# Nanobody variants against RNA signal recognition particle

The target is the protein annotated as RNA signal recognition particle, from Alphaproteobacteria.

Target sequence: MPYFDFFLAPVADARRADYETFVATMQDQFIGYGATEVVDCWGDDVPEGKLTSLPLAVKLAEGETVAAGYVVWPSKAARDAGWAKMMSEENPGDMPFDGKRMIFGGFSEIKRTSA

Starting nanobody, numbered sequentially rather than by an antibody scheme: QVQLQESGGGLVQAGGSLRLSCTTSGMTSGFYIMSWFRQAPGEEREFVGAIRVFSGSIDYADSVEGRFTISRDNAKNTFYLQMNSLKTEDTAVYYCARSSPFVPDPRNPDSYPVWGQGTQVTVSS

Folding the sequences together gives this model.
């Protein structure tokens, strides 16, 4: 069953170009280490929320936008192996955002429907 | 290939202090966990402490908490283990290790694909 890594990060609007370069590099690495799909998105219509929201989850500050993305792996075993290889072989550049406020996790696919 | 290299080991009297270094080649990103482990002769590798580099969060084994401190330099290529109030029981080869932030148990040596060569620390009575 496919396995997903989801990421959510607060990125300064002034750093958008740096973020786009960073995710492009990370996407090449993920694909090279066995991911089947990598998507990164810049926040557009993101509700502010009251009890919770994507902005609240990352403690979004003024002048920042929520960025979200995911990595798809063919299995959890492939994902674990890919991360282990990446940790052994790659030194990606600095993250152009506050890593302390980035949130992430691994998810097992329940169902997928395509058009 | 990522390389980890420990240094700073040596002989020290009980109650003394020693600072270990772990240098990483070419690492500029903070999306990983860096950990210290130790191994006494005939024993398994024992967790000492870990830093989640991206967040700065640090976790210590109970046996060293309050005596050992993990830190990182401003250049982001060197990690330190400051060991104070050393005991003879702290005698071991000390290793640094690196893994992804997704590791379910950062205290388990099997979670780490990358290890340094180790540096010997000997605490005499």
């Amino acid at each position: 069953m496919p396995y997903f890594d989801f990421f959510l990060a607060p990125v300064a609007d002034a750093r958008r170009a740096d973020y786009e370069t960073f995710v492009a590099t990370m996407q090449d690495q993920f694909i090279g280490y066995g991911a089947t799909e990598v998507v990164d998105c810049w926040g557009d219509d993101v509700p502010e929320g009251k009890l919770t929201s994507l902005p609240l989850a990352v403690k979004l500050a003024e002048g920042e936008t929520v960025a979200a993305g995911y990595v798809v792996w063919p299995s959890k075993a492939a994902r674990d192996a890919g991360w282990a290889k990446m940790m052994s072989e790659e030194n990606p550049g600095d993250m152009p955002f506050d890593g302390k406020r980035m949130i992430f996790g691994g998810f097992s696919e329940i169902k997928r429907t395509s058009a | 290939q990522v390389q980890l290299q420990e240094s700073g080991g040596g002989l020290v009297q009980a109650g003394g202090s020693l600072r270990l270094s772990c240098t990483t080649s070419g690492m500029t990103s903070g999306f990983y966990i860096m950990s210290w482990f130790r191994q006494a002769p005939g024993e398994e590798r024992e967790f000492v402490g870990a830093i989640r580099v991206f967040s700065g969060s640090i976790d210590y084994a109970d046996s060293v908490e309050g005596r050992f401190t993990i830190s990182r330099d401003n250049a982001k290529n060197t990690f330190y283990l400051q060991m104070n109030s050393l005991k003879t029981e702290d005698t071991a080869v000390y290793y640094c290790a690196r893994s992804s932030p997704f590791v379910p148990d950062p205290r388990n040596p099997d979670s780490y694909p990358v290890w340094g060569q180790g540096t010997q620390v000997t605490v005499s009575s």

All structures and changes in binding described here are computational predictions, not experimental observations.

## P113F

Q: What happens when the nanobody's Pro113, in CDR3, becomes phenylalanine?

A: Computed binding goes down sharply. Pro113 rests against Ala84 in a target helix, whereas the variant cannot be placed reliably on the target. The large ring may not fit there, or the loop may need proline's rigidity. The starting design remains the reference, the best design so far.

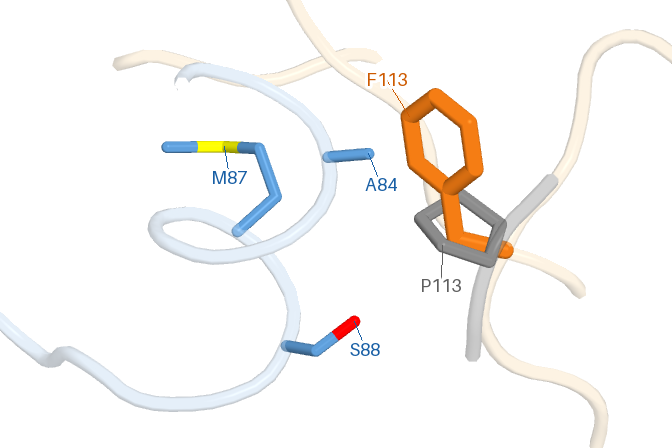
P113F near target Ala84, Met87 and Ser88, with the old side chain in gray, the new one in orange and target residues in blue. Throughout, dashed lines are the polar contacts of just the one model drawn; the text follows the consensus of the predictions, so the two can differ.

## F102V

Q: How does valine compare with Phe102 in CDR3?

A: It scores far below the reference. Phe102 touches the target's Asp5, Phe7, Arg79, Trp83, Phe104 and Gly105, and with valine no dependable binding geometry emerges. A short, branched side chain probably cannot fill this aromatic-rich site between helix and strands.

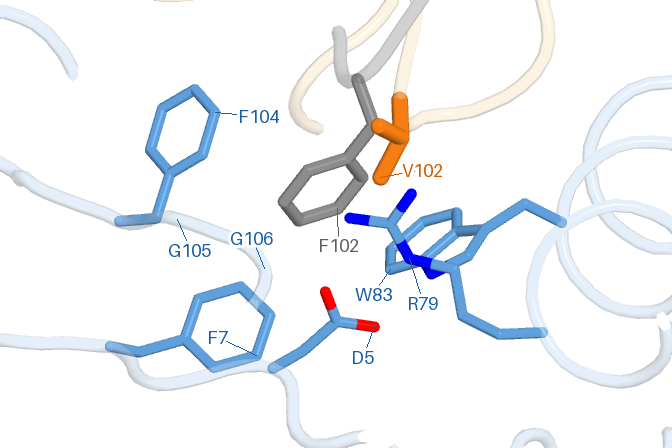
F102V laid onto the reference pose, among target residues including Phe7, Trp83 and Phe104.

## F54W

Q: What follows from exchanging Phe54 in CDR2 for tryptophan?

A: The mutation is computed to be favorable, and this variant becomes the reference. Both rings lie against the target's Phe104, so the broader indole may cover it better. The backbone hydrogen bond from position 54 to target Lys100 is absent in this model, though it returns in later ones containing Trp54.

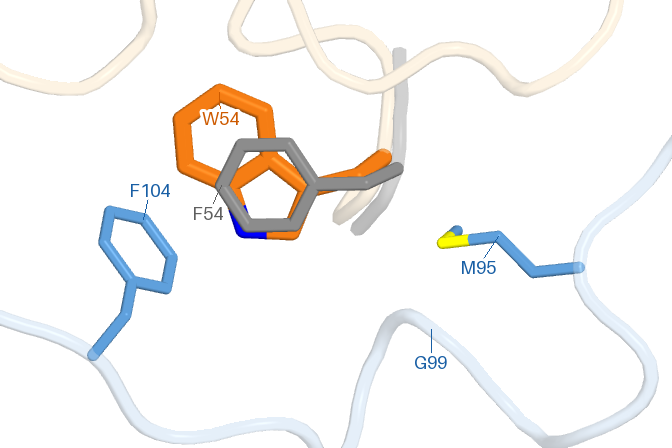
F54W beside target Met95, Gly99 and Phe104.

## W54L

Q: How does leucine fare in place of the new Trp54?

A: Computed binding drops steeply. Tryptophan's contact with target Phe104 gives way to a complex too uncertain to interpret. Leucine is nonpolar too, which suggests that this position needs the size or flat face of a ring.

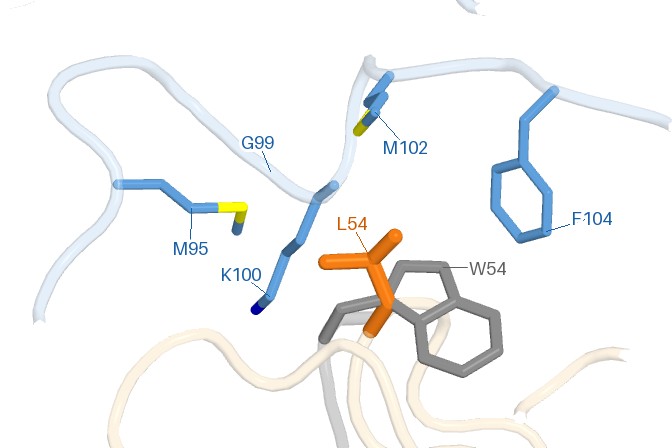
W54L with target residues including Gly99, Lys100 and Phe104.

## G56D

Q: What is the effect of aspartate at Gly56 in CDR2?

A: The variant scores above the reference and replaces it. Neither residue holds a steady target contact here. Elsewhere, the nanobody's Met27 shifts from target Asn91 to Gly93, and its Pro101 gains contact with target Trp83. These shifts do not clearly explain the gain, although attraction between the new negative charge and target Lys100 could contribute.

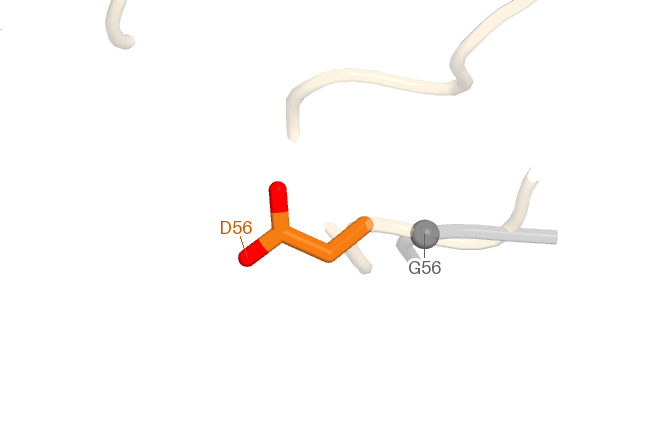
G56D, with no target residue near enough to be drawn.

## F31M

Q: What does methionine do in place of Phe31 in CDR1?

A: Computed binding goes down. Phe31 sits among the target's Phe7, Trp83, Met102 and Phe104, and methionine keeps all but Trp83. The nanobody's Ser100 also loses target Met87, while its Val2 picks up Asn91. A flexible chain seems to fill this hydrophobic cluster less completely than a phenyl ring.

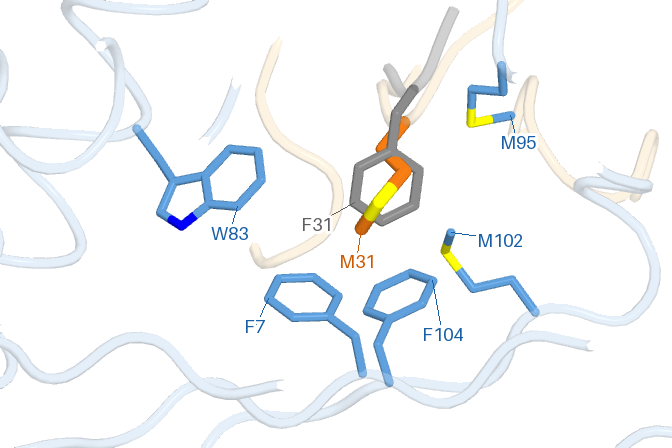
F31M among target Phe7, Trp83, Met95, Met102 and Phe104.

## R98N

Q: How does the design respond when Arg98 in CDR3 becomes asparagine?

A: The change is computed to be strongly unfavorable. Arg98 donates hydrogen bonds to the backbone of target Met87 and Glu90, at the end of a helix, and the variant has no trustworthy bound arrangement. Asparagine can also donate hydrogen bonds, but it is uncharged and probably too short.

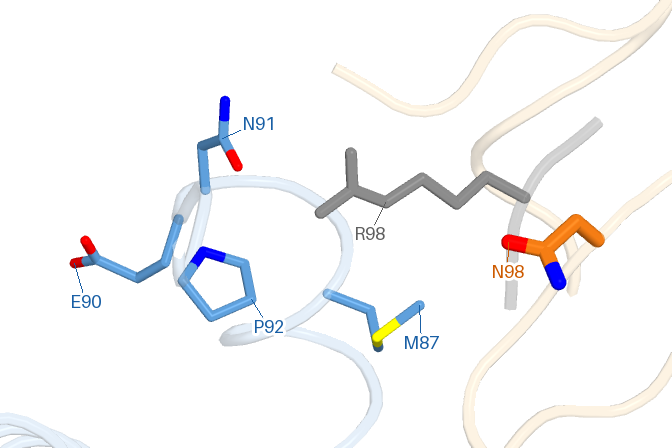
R98N near target Met87, Glu90, Asn91 and Pro92.

## S55D

Q: What comes of placing aspartate at Ser55 in CDR2?

A: The variant scores about level with the reference, so Ser55 stays. Either side chain leans on target Lys100. The aspartate forms no salt bridge, which may be why the added charge brings no clear benefit.

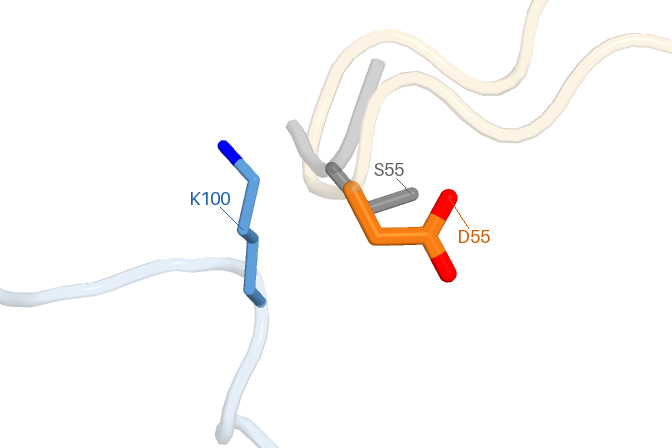
S55D beside target Lys100.

## R98E and V114T

Q: In CDR3, what happens when Arg98 becomes glutamate and Val114 becomes threonine?

A: Computed binding falls a long way. The reference has Arg98 bonded to the target backbone and Val114 against target Ser88, while the variant's placement is unresolved. Glutamate reverses the charge and cannot donate hydrogen bonds to carbonyl oxygens. That is a plausible cause, but threonine's share cannot be separated from it.

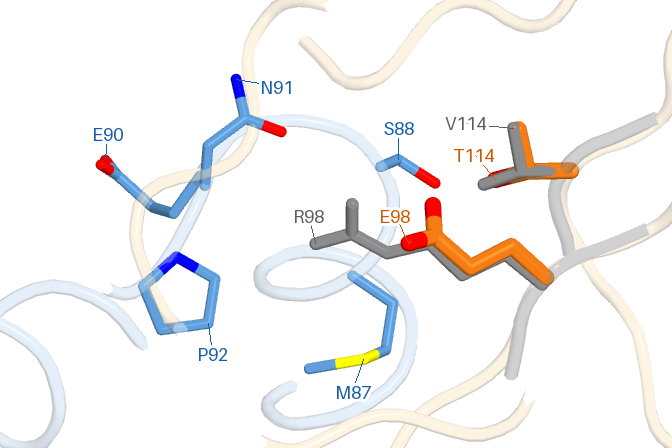
R98E and V114T laid onto the reference pose, near target residues including Met87, Ser88 and Glu90.

## F31E

Q: How does glutamate fare at the nanobody's Phe31?

A: It scores far below the reference. The ring's contacts with target Phe7, Trp83, Met102 and Phe104 give way to an unreliable model of the complex. Burying a carboxylate among these nonpolar side chains would probably strip away its water with little compensation.

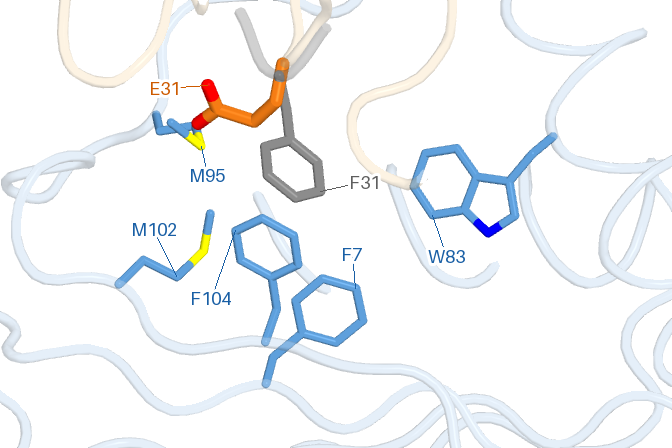
F31E laid onto the reference pose, with target residues including Phe7, Trp83 and Phe104.

## R98F

Q: What is the result of phenylalanine at Arg98 in CDR3?

A: It is computed to be highly unfavorable, and no convincing bound structure results. Phenylalanine offers bulk but cannot reproduce arginine's hydrogen bonds to target Met87 and Glu90. Together, the variants at this position suggest a need for reach, hydrogen-bond donors and perhaps positive charge.

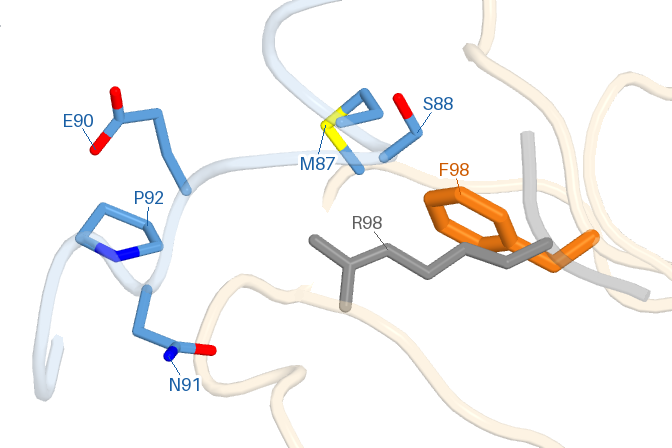
R98F near target residues including Met87, Glu90 and Pro92.

## W54I

Q: How does isoleucine compare with Trp54 in CDR2?

A: Computed binding goes down by a wide margin. Isoleucine touches target Gly99 instead of Phe104. The nanobody also loses the contacts of Met27 with target Gly93 and Pro101 with target Trp83, though its Ser25 gains a backbone hydrogen bond to Asn91. As with leucine, an aliphatic side chain appears a poor substitute for a ring against Phe104.

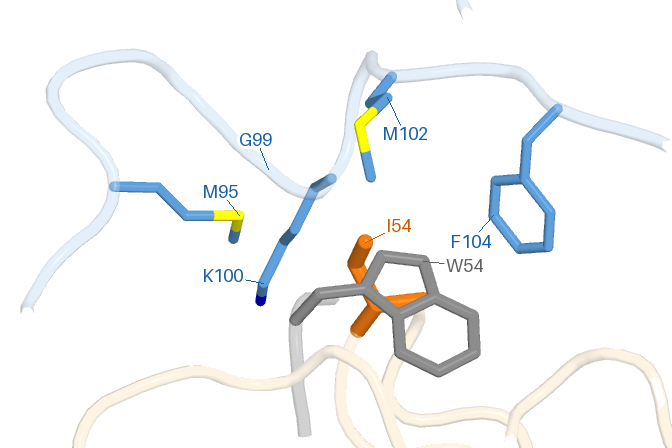
W54I with target residues including Gly99, Met102 and Phe104.

## S99A and V114L

Q: What follows when Ser99 becomes alanine and Val114 becomes leucine, both in CDR3?

A: Computed binding goes up, and both mutations enter the reference. Position 99 only grazes target Met87 before and after, while Leu114 trades valine's contact with target Ser88 for a light brush with Met87 and Ser88. The nanobody's Arg98 now also lies against Met87, its Ser100 loses that residue, and its Val2 loses a backbone hydrogen bond with Ser88. The loop may settle differently, but the contacts offer no clear explanation, and neither mutation can be credited alone.

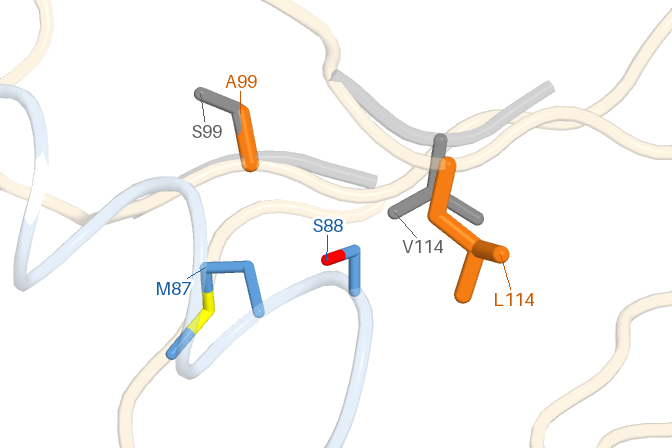
S99A and V114L beside target Met87 and Ser88.

## D56A

Q: What does alanine do in place of Asp56 in CDR2?

A: The variant scores far below the reference. In the current reference, Asp56 forms a salt bridge with target Lys100, whereas alanine has no lasting target contact. The nanobody's Ser25 and Gly26 also lose hydrogen bonds to target Asn91, and new contacts with target Met87 and Ser88 evidently do not compensate. Aspartate outscores both glycine and alanine, which suggests that its charge matters.

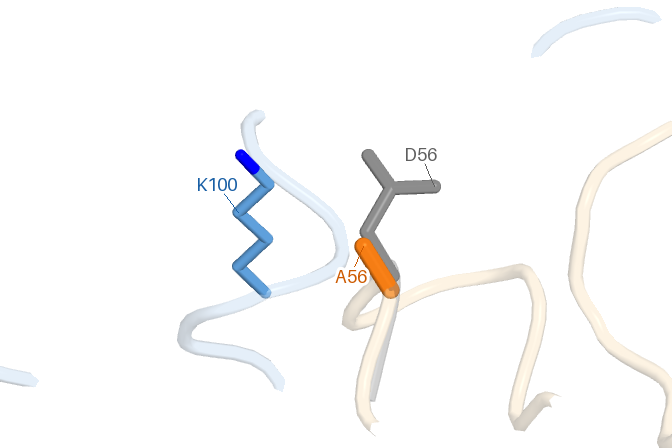
D56A beside target Lys100.

## F31N

Q: What happens with asparagine at Phe31 in CDR1?

A: Computed binding drops sharply. Phenylalanine nestles against target Phe7, Trp83, Met102 and Phe104, but the asparagine variant finds no well-defined position on the target. This cluster seems to disfavor a small polar side chain even when it is uncharged.

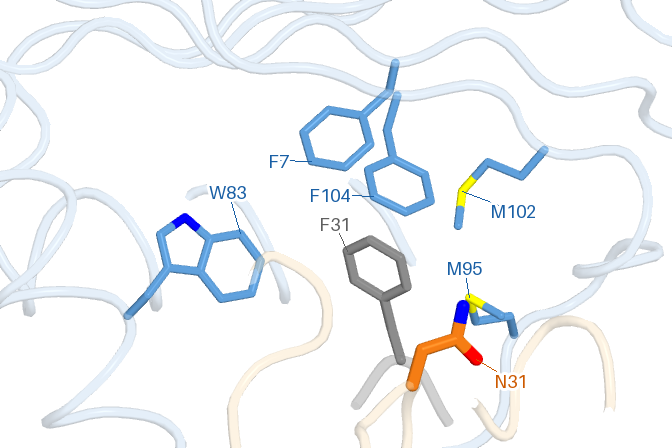
F31N laid onto the reference pose, among target residues including Phe7, Trp83 and Met102.

## F31L and W54Y

Q: How does the design fare with leucine at Phe31 in CDR1 and tyrosine at Trp54 in CDR2?

A: The pair is computed to be strongly unfavorable. Yet Leu31 touches the same target residues as phenylalanine, and Tyr54 retains both the contact with target Phe104 and the backbone hydrogen bond with Lys100. Elsewhere, the nanobody loses hydrogen bonds to target Asn91 and Pro101's contact with target Trp83, while gaining contacts with Met87 and Ser88. The contacts at the mutated sites do not explain the drop; smaller side chains may fit less snugly, but neither mutation can be singled out.

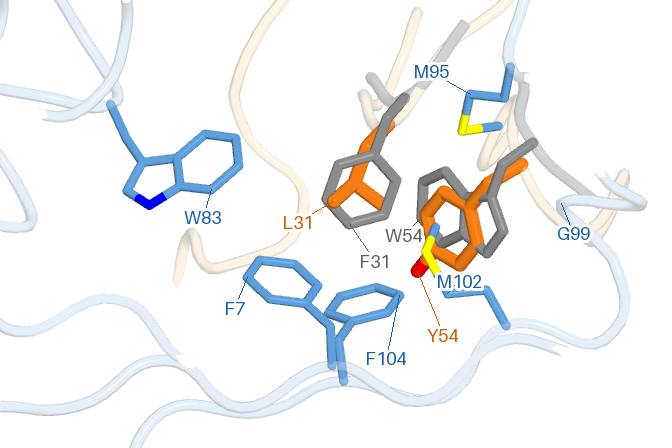
F31L and W54Y with target residues including Phe7, Trp83, Gly99 and Phe104.

## Y32V

Q: What is the effect of valine at Tyr32 in CDR1?

A: Computed binding goes down steeply. Tyr32 rests on Pro92 in a target loop, while valine touches target Met87 instead. The nanobody's Met27 loses target Gly93 and Asp94, and its Arg98 exchanges packing against Met87 for a hydrogen bond to Asn91. The ring against proline may help hold this target loop alongside CDR1.

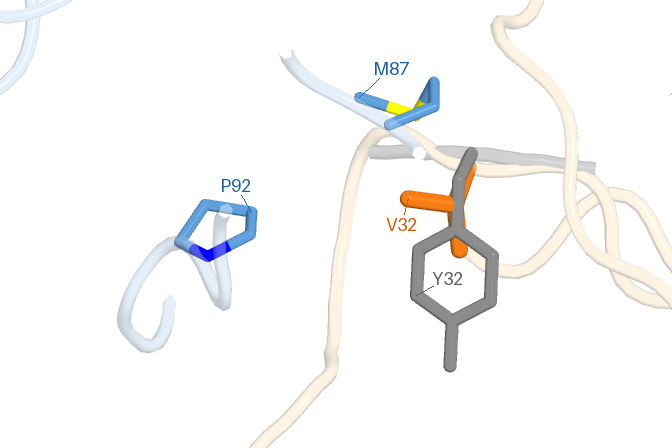
Y32V near target Met87 and Pro92.

## F31Y

Q: How does tyrosine compare with Phe31 in CDR1?

A: It scores far below the reference. Tyr31 keeps target Met102 and Phe104 and reaches Met95, but loses Phe7 and Trp83. The nanobody's Phe102 also loses target Phe7, and its Ser55 loses Lys100. The added hydroxyl probably fits poorly in the nonpolar cluster and displaces the ring.

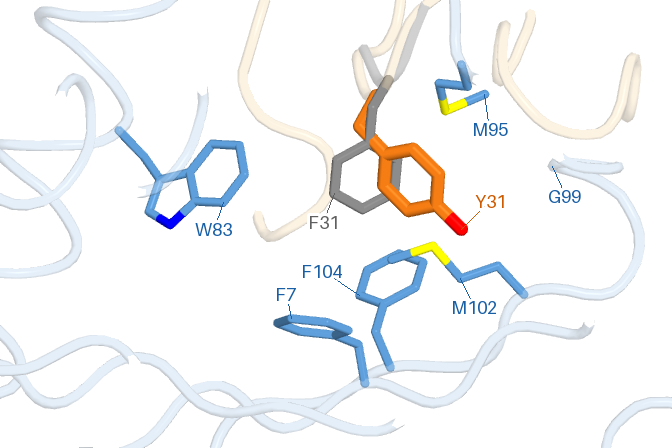
F31Y among target residues including Phe7, Trp83, Met95 and Phe104.

## The final design and what the target favors

The best design carries F54W, G56D, S99A and V114L. It scores far above the start, and its interface is predicted with confidence.

Final sequence: QVQLQESGGGLVQAGGSLRLSCTTSGMTSGFYIMSWFRQAPGEEREFVGAIRVWSDSIDYADSVEGRFTISRDNAKNTFYLQMNSLKTEDTAVYYCARASPFVPDPRNPDSYPLWGQGTQVTVSS

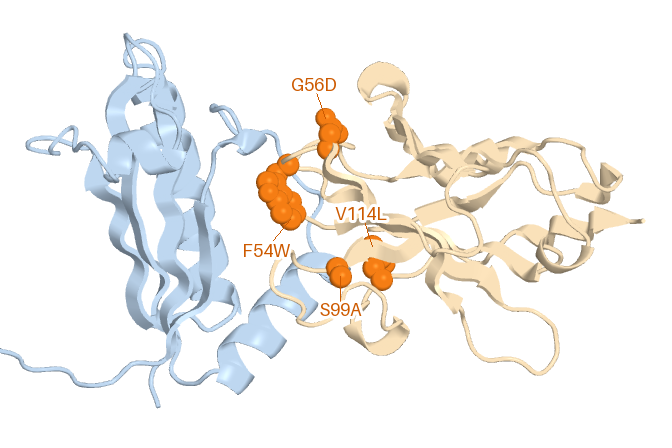
The whole final complex, with the target in pale blue, the nanobody in pale orange and side chains that differ from the start as orange spheres.

The predictions favor an aromatic core against the target's hydrophobic patch. Phenylalanines at nanobody positions 31 and 102 meet target Phe7, Trp83 and Phe104, and tryptophan at 54 also covers Phe104. Around that core, they favor arginine at 98 for the backbone of target Met87 and Glu90, aspartate at 56 for target Lys100, tyrosine at 32 against target Pro92, and compact proline at 113 beside target Ala84. Alanine at 99 and leucine at 114 are supported only as a pair, while position 55 accepts serine or aspartate.

The predictions argue against aliphatic replacements for the aromatic residues, polar groups at 31 (even tyrosine's hydroxyl), a bulky ring at 113, and removal of the nanobody's Arg98 or Asp56.